# Side-chain chemistry at the interface between a minibinder and ComGD

An exposed helix poses an awkward chemical problem: its nonpolar side chains lie among charged and polar ones, so a partner must cover the former without leaving the latter deprived of water or hydrogen bonds. Such a surface is considered here on ComGD, a minor pilin of the competence type IV pilus of Staphylococcus aureus, paired with a 65-residue minibinder that contacts it through two helices. Every structure and binding outcome described below is computed rather than measured.

Target sequence: MSIFLLLTMTSKGLSNLRVIDDEANIISFITELNYIKSQAIANQGYINVRFYENSDTIKVIENNKIRFLKLKVGKIINVAKVDIIAFDKKGNINKFGSITIDNNNSIYRIIFHIEKGRIRYEKL

Starting binder: MSKSERLKMLDKQMKEQVQRFKKENKGKSEEADKAIEELEDSYNDVKMKIEDLIEEAEKEEEEQQ

Predicted complex (target, then binder):
């Protein structure tokens, strides 16, 4: 049974930052996702990440263990075809797609690529 | 405090996160070492964007004085 140490480090390390720049909020979130990618590689197992429309909460599932991430500001307003993604043991993401985040003052798209689990963003 | 100081704090926390992951995983397996490389590469991708944001914030703060 795996223990999710990311939850503790993420909560402590990022909770002391009040990210006031919308772009920095997006970068902070992508950093969390990149950490999960590296955990999938290090642990040699799949990690699933589920997004919910009209929510600031993201569900992370590894080996039947569940934990949650929270956006610091705003909420996900569109998940299109990627309401759930999976990082595999090589760090790939299982599908191409995007989610849209309303940051209260701006709207950003986060784009998931398959190869190397690359995550990009753009302001809409 | 200032926008630039908060952004520097975010960058520092992201660097610390990478270093903690490295400390926990270095040398444990080939896969763990590869995971460290991937995390470092991912950090480098966003590092330049954070540095640009810090520079922009410092310029704005300088102009407001």
């Amino acid at each position: 049974m795996s223990i999710f140490l990311l939850l503790t480090m993420t909560s402590k390390g990022l909770s002391n930052l009040r990210v006031i720049d919308d772009e920095a909020n997006i970068i902070s979130f992508i950093t969390e996702l990149n950490y999960i990618k590296s955990q999938a590689i290090a642990n040699q197992g799949y990690i699933n990440v589920r997004f919910y429309e009209n929510s600031d909460t993201i569900k992370v599932i590894e080996n039947n263990k569940i934990r949650f991430l929270k956006l610091k500001v705003g909420k996900i307003i569109n998940v299109a075809k990627v309401d759930i993604i999976a990082f595999d043991k090589k760090g790939n993401i299982n599908k191409f797609g995007s989610i849209t985040i309303d940051n209260n003052n701006s709207i950003y798209r986060i784009i998931f690529h398959i190869e190397k689990g690359r995550i990009r963003y753009e302001k809409l | 405090m200032s926008k630039s100081e908060r952004l520097k704090m975010l960058d520092k926390q992201m660097k610390e996160q990478v270093q903690r992951f490295k400390k926990e995983n270095k040398g444990k397996s080939e896969e763990a070492d590869k995971a460290i490389e991937e995390l470092e590469d991912s950090y480098n991708d966003v590092k330049m964007k954070i540095e640009d944001l810090i520079e922009e914030a410092e310029k704005e703060e300088e102009e407001q004085q």

Each candidate is made from, and compared with, the best design so far. Residues belong to the binder unless assigned to the target.

## M14T + L53R

The predicted effect of M14T + L53R is negative. In helix 1, Met14 covers target Ile27 and Thr31, whereas threonine only grazes the latter. In helix 2, replacing Leu53 with arginine trades contact with target Ala24 for salt bridges to target Asp21 and Glu23, while Lys3 loses its bridge to that aspartate. The new ion pairs may not repay the lost nonpolar packing.

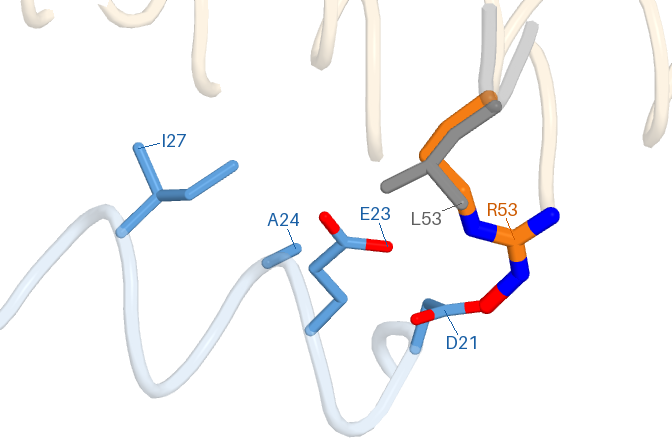
L53R beside target Asp21, Glu23 and Ala24, with the old side chain gray, the new one orange and target residues blue. These views use one predicted model apiece and draw its polar contacts as dashes; a bond that most other predictions lack is treated as absent in the text.

## Q17A + A35L

With Q17A + A35L, predicted binding is greatly reduced. Originally, Gln17 in helix 1 rests on target Tyr35, while Ala35 in helix 2 fits against target Ser38, Ile41 and Ala42, its backbone hydrogen-bonded to the serine. The candidate cannot be placed reliably. Leucine may overfill this space, although shortening Gln17 could also contribute.

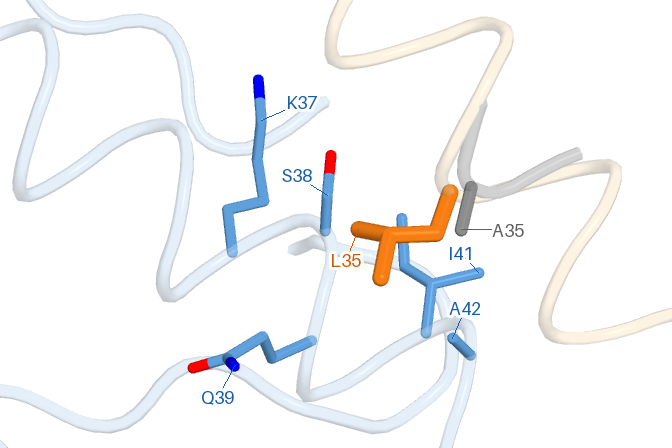
A35L laid onto the earlier design's pose, near target Ser38, Ile41 and Ala42.

## R20K + A35Q

R20K + A35Q is predicted to be strongly deleterious. Arg20 in helix 1 has no stable partner, and lysine merely brushes target Tyr35. Gln35 hydrogen-bonds to target Ser38 and still meets target Ile41, but no longer target Ala42. The binder shifts, and Glu38 and Ser42 lose packing, as though the longer side chain displaces helix 2.

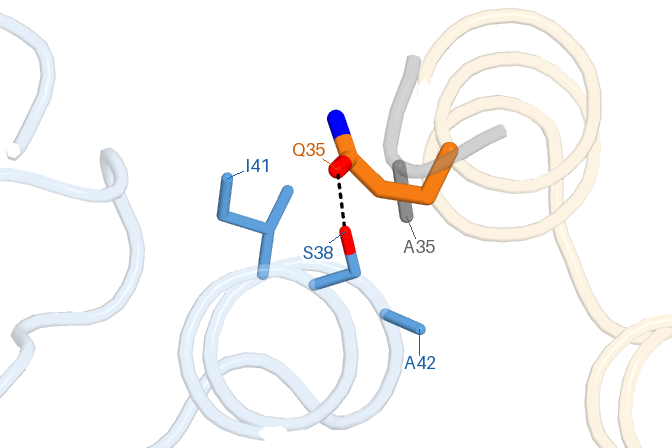
A35Q with target Ser38, Ile41 and Ala42.

## R20K

R20K alone leaves predicted binding essentially unchanged. Lysine preserves the positive charge and again only skims target Tyr35. This points to A35Q as the source of the preceding loss.

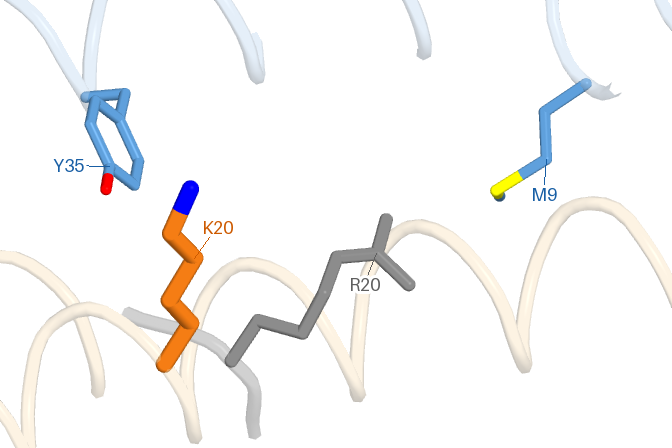
R20K with target Met9 and Tyr35.

## R20W + I50M

The modelled interaction gets stronger with R20W + I50M. Trp20 finds a partner in target Met1, and position 50 in helix 2 moves its contact from target Ile27 to target Ala24. Met14 also reaches target Ser28, and Lys49 forms a salt bridge with target Glu23. Flexible, unbranched methionine may settle against the helix more easily than isoleucine. Both edits are carried forward.

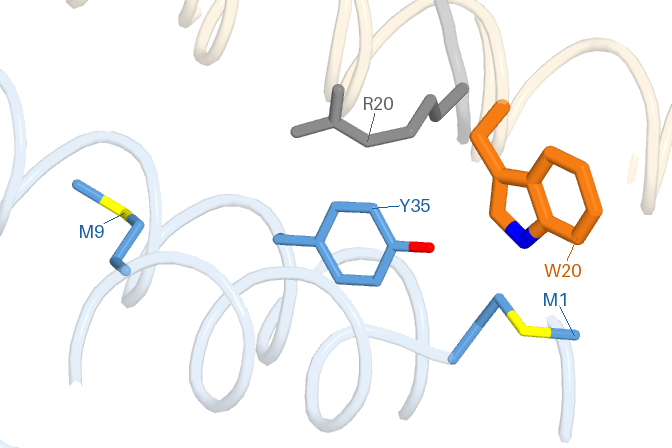
R20W with target Met1, Met9 and Tyr35.

## W20R

The reversion W20R is predicted to be neutral. Arginine lies against target Met1 much as tryptophan does. Since the indole ring is dispensable, I50M probably accounts for the earlier gain. The Lys49 salt bridge also disappears without evident cost. The best design so far retains Trp20.

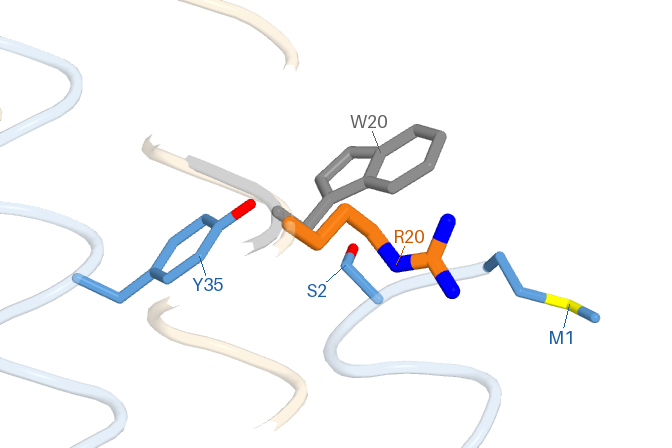
W20R with target Met1, Ser2 and Tyr35.

## R6I

R6I has little predicted effect. Arg6 in helix 1 makes only glancing contact with target Asn16 and Val19, while isoleucine sits against target Asn16 and Ile20. Losses elsewhere, including the hydrogen bond from Ser42 to target Lys37, may offset this nonpolar contact.

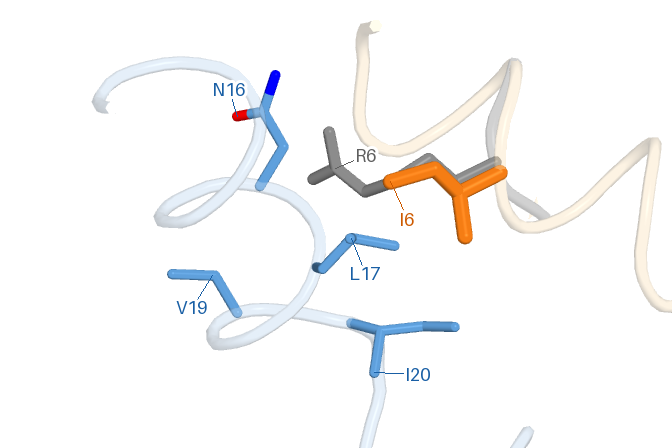
R6I with target Asn16, Val19 and Ile20.

## L10Y

Predicted binding stays about the same after L10Y. Tyrosine keeps this helix 1 position against target Ala24 and Ser28 and extends to target Lys72. The binder shifts, with Arg6 replacing Lys3 as the salt-bridge partner of target Asp21. The ring seems to be accommodated by rearrangement, without net benefit.

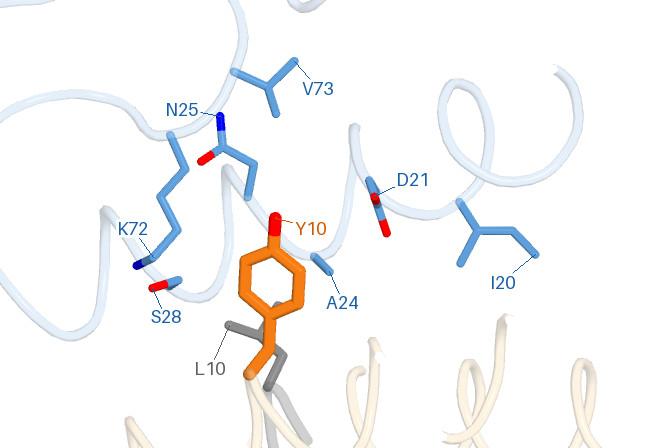
L10Y with target Ala24, Ser28 and Lys72.

## Q13M + A35R

For Q13M + A35R, the predicted effect is strongly negative. Gln13 in helix 1 has no persistent contact to lose, whereas arginine introduces bulk and charge where Ala35 closely approaches the target. Crowding is a plausible cause, but no dependable bound arrangement emerges and the edits are not tested separately.

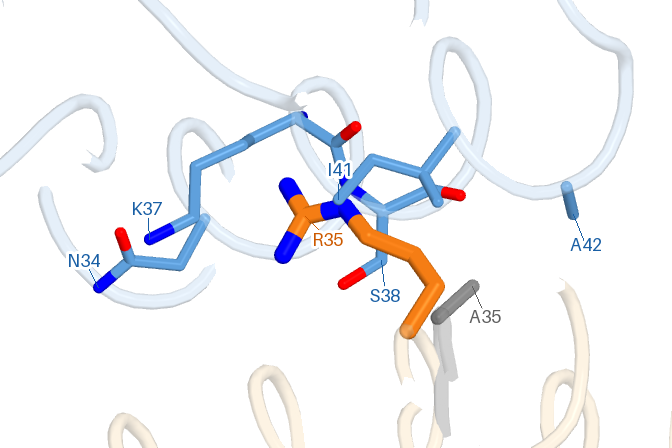
A35R laid onto the earlier design's pose, near target Ser38, Ile41 and Ala42.

## E31Y

The modelled interaction is about as strong with E31Y as without it. Glutamate and tyrosine at this helix 2 position both lean on Gln44 in a target loop, suggesting that the contact does not require a negative charge.

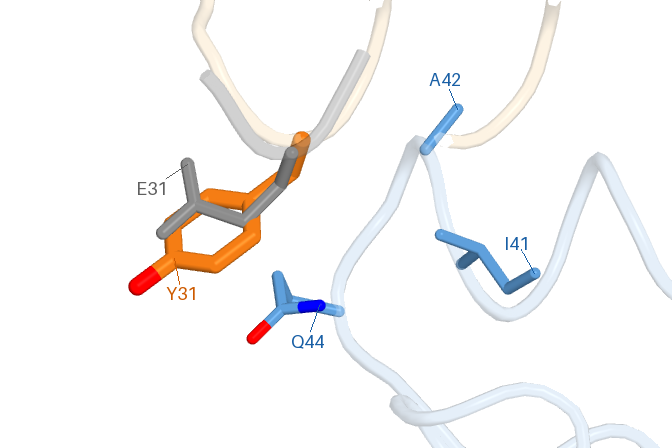
E31Y with target Ile41, Ala42 and Gln44.

## R6T + A35L

R6T + A35L makes the modelled interaction much weaker. The binder's placement becomes too uncertain to assign contacts. Because Arg6 is only lightly engaged and tolerates isoleucine, suspicion again falls on a bulky residue 35 facing target Ser38, Ile41 and Ala42.

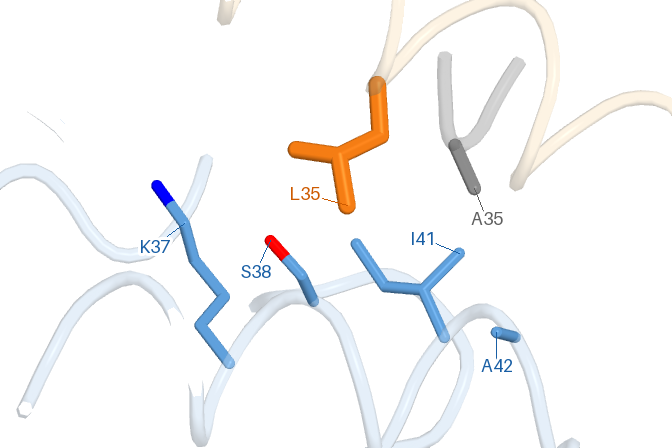
A35L with target Lys37, Ser38, Ile41 and Ala42.

## M50D + L53Y

Predicted binding is sharply reduced by M50D + L53Y. Met50 covers target Ala24, but aspartate finds no lasting partner. Tyr53 hydrogen-bonds to target Glu23 while giving up leucine's contacts with target Asp21 and Ala24. A carboxylate probably suits this nonpolar patch and its acidic border poorly, although either edit could drive the loss.

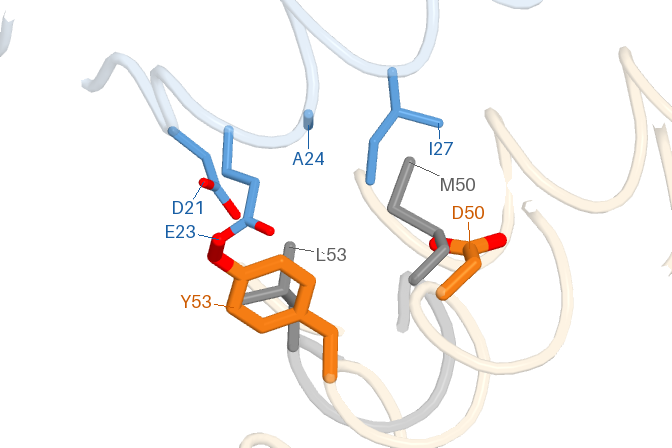
M50D + L53Y with target Asp21, Glu23, Ala24 and Ile27.

## A32V

A32V is predicted to be highly deleterious. Ala32 in helix 2 scarcely reaches target Ala42, whereas valine rests against it, and Glu38 gains a salt bridge to target Lys37. These added contacts do not explain the result. A β-branched side chain may crowd the approach or favor the helix less than alanine does.

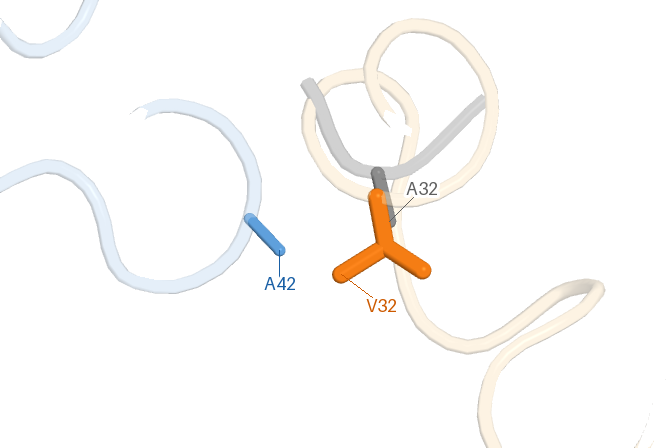
A32V with target Ala42.

## N25W + E31Q

Together, N25W + E31Q are predicted to be neutral. In helix 1, Asn25 just brushes target Ala42, while tryptophan spreads over target Ala42 and Asn43. Gln31 maintains the contact with target Gln44. Covering more of this rim apparently adds little, unless the two edits cancel.

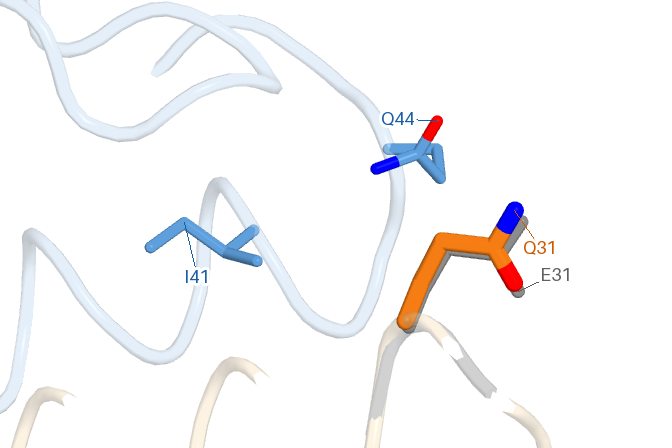
E31Q with target Ile41 and Gln44.

## S42A

After S42A, predicted binding is effectively unchanged. Alanine preserves this helix 2 contact with target Asn34 but cannot form serine's hydrogen bond to target Lys37. That bond seems dispensable, perhaps because water readily replaces it.

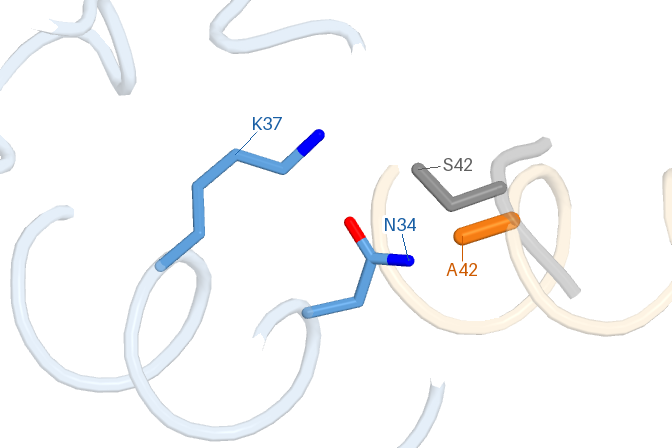
S42A with target Asn34 and Lys37.

## F21I + L53V

The modelled interaction gets weaker with F21I + L53V. Phe21 in helix 1 spans target Tyr35, Ser38 and Gln39, whereas isoleucine meets target Leu6 and Tyr35. Val53 retains only target Glu23. The binder shifts, Leu10 leaves target Ala24 and Ser28, and Met14 leaves target Ile27. The smaller, β-branched replacements may lack the reach to hold the original arrangement.

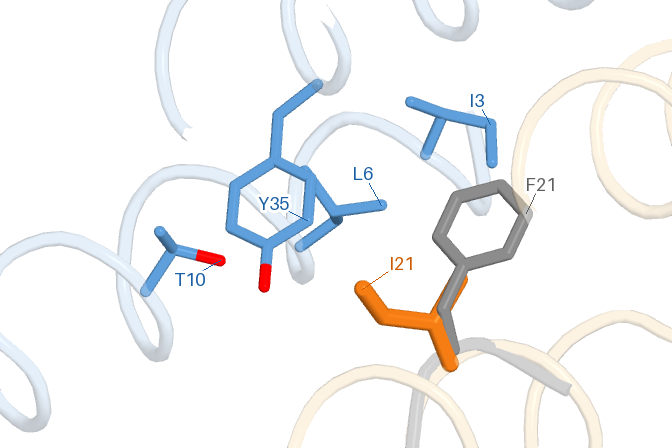
F21I near target Leu6 and Tyr35, with the old binder laid onto the new pose.

## K3T

Predicted binding is improved by K3T. Near the start of helix 1, Lys3 forms a salt bridge with target Asp21, while threonine instead lies against target Leu17. Arg6 takes over the bridge and hydrogen-bonds to target Asn25, and Leu7 settles against target Asp21. The shorter side chain may let its neighbors engage more closely. This edit is kept.

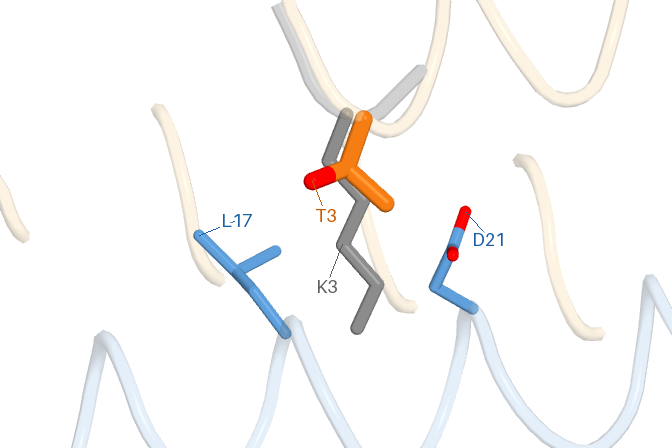
K3T near target Leu17 and Asp21, with the old binder laid onto the new pose.

## K3T + R20W + I50M

The best design overall carries K3T + R20W + I50M. Its predicted binding is improved over the starting design, and its interface is modelled with confidence.

Final binder: MSTSERLKMLDKQMKEQVQWFKKENKGKSEEADKAIEELEDSYNDVKMKMEDLIEEAEKEEEEQQ

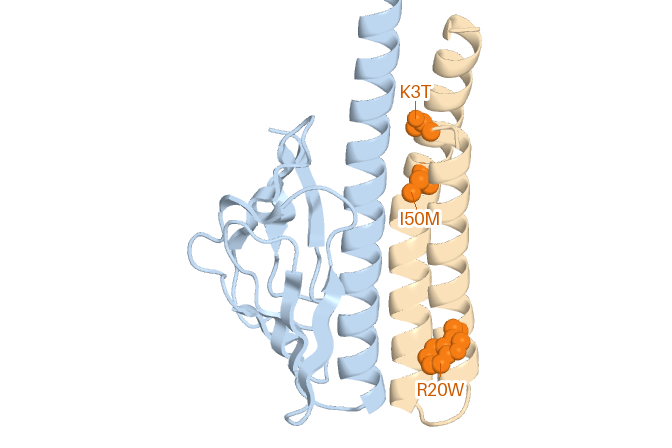
The whole final complex, with the target pale blue, the binder pale orange and side chains that differ from the start as orange spheres.

The predictions favor a nonpolar surface over target Ala24, Ile27 and Thr31, supplied by Leu10, Met14, Val46, Met50 and Leu53, with methionine apparently preferable to isoleucine at position 50. Aromatic Phe21 continues this surface over target Tyr35, although the evidence for positions 14, 21 and 53 comes only from paired edits. Near target Leu17 and Asp21, the preferred arrangement is a compact Thr3, with Arg6 supplying the positive charge. Positions 20, 31 and 42 tolerate the alternatives tried.

The predictions disfavor trading the nonpolar contacts for charged or polar ones, even when new salt bridges or hydrogen bonds form. Most consistently, they favor alanine at positions 32 and 35, opposite target Ser38, Ile41 and Ala42: every candidate with a larger side chain at either position has much weaker predicted binding.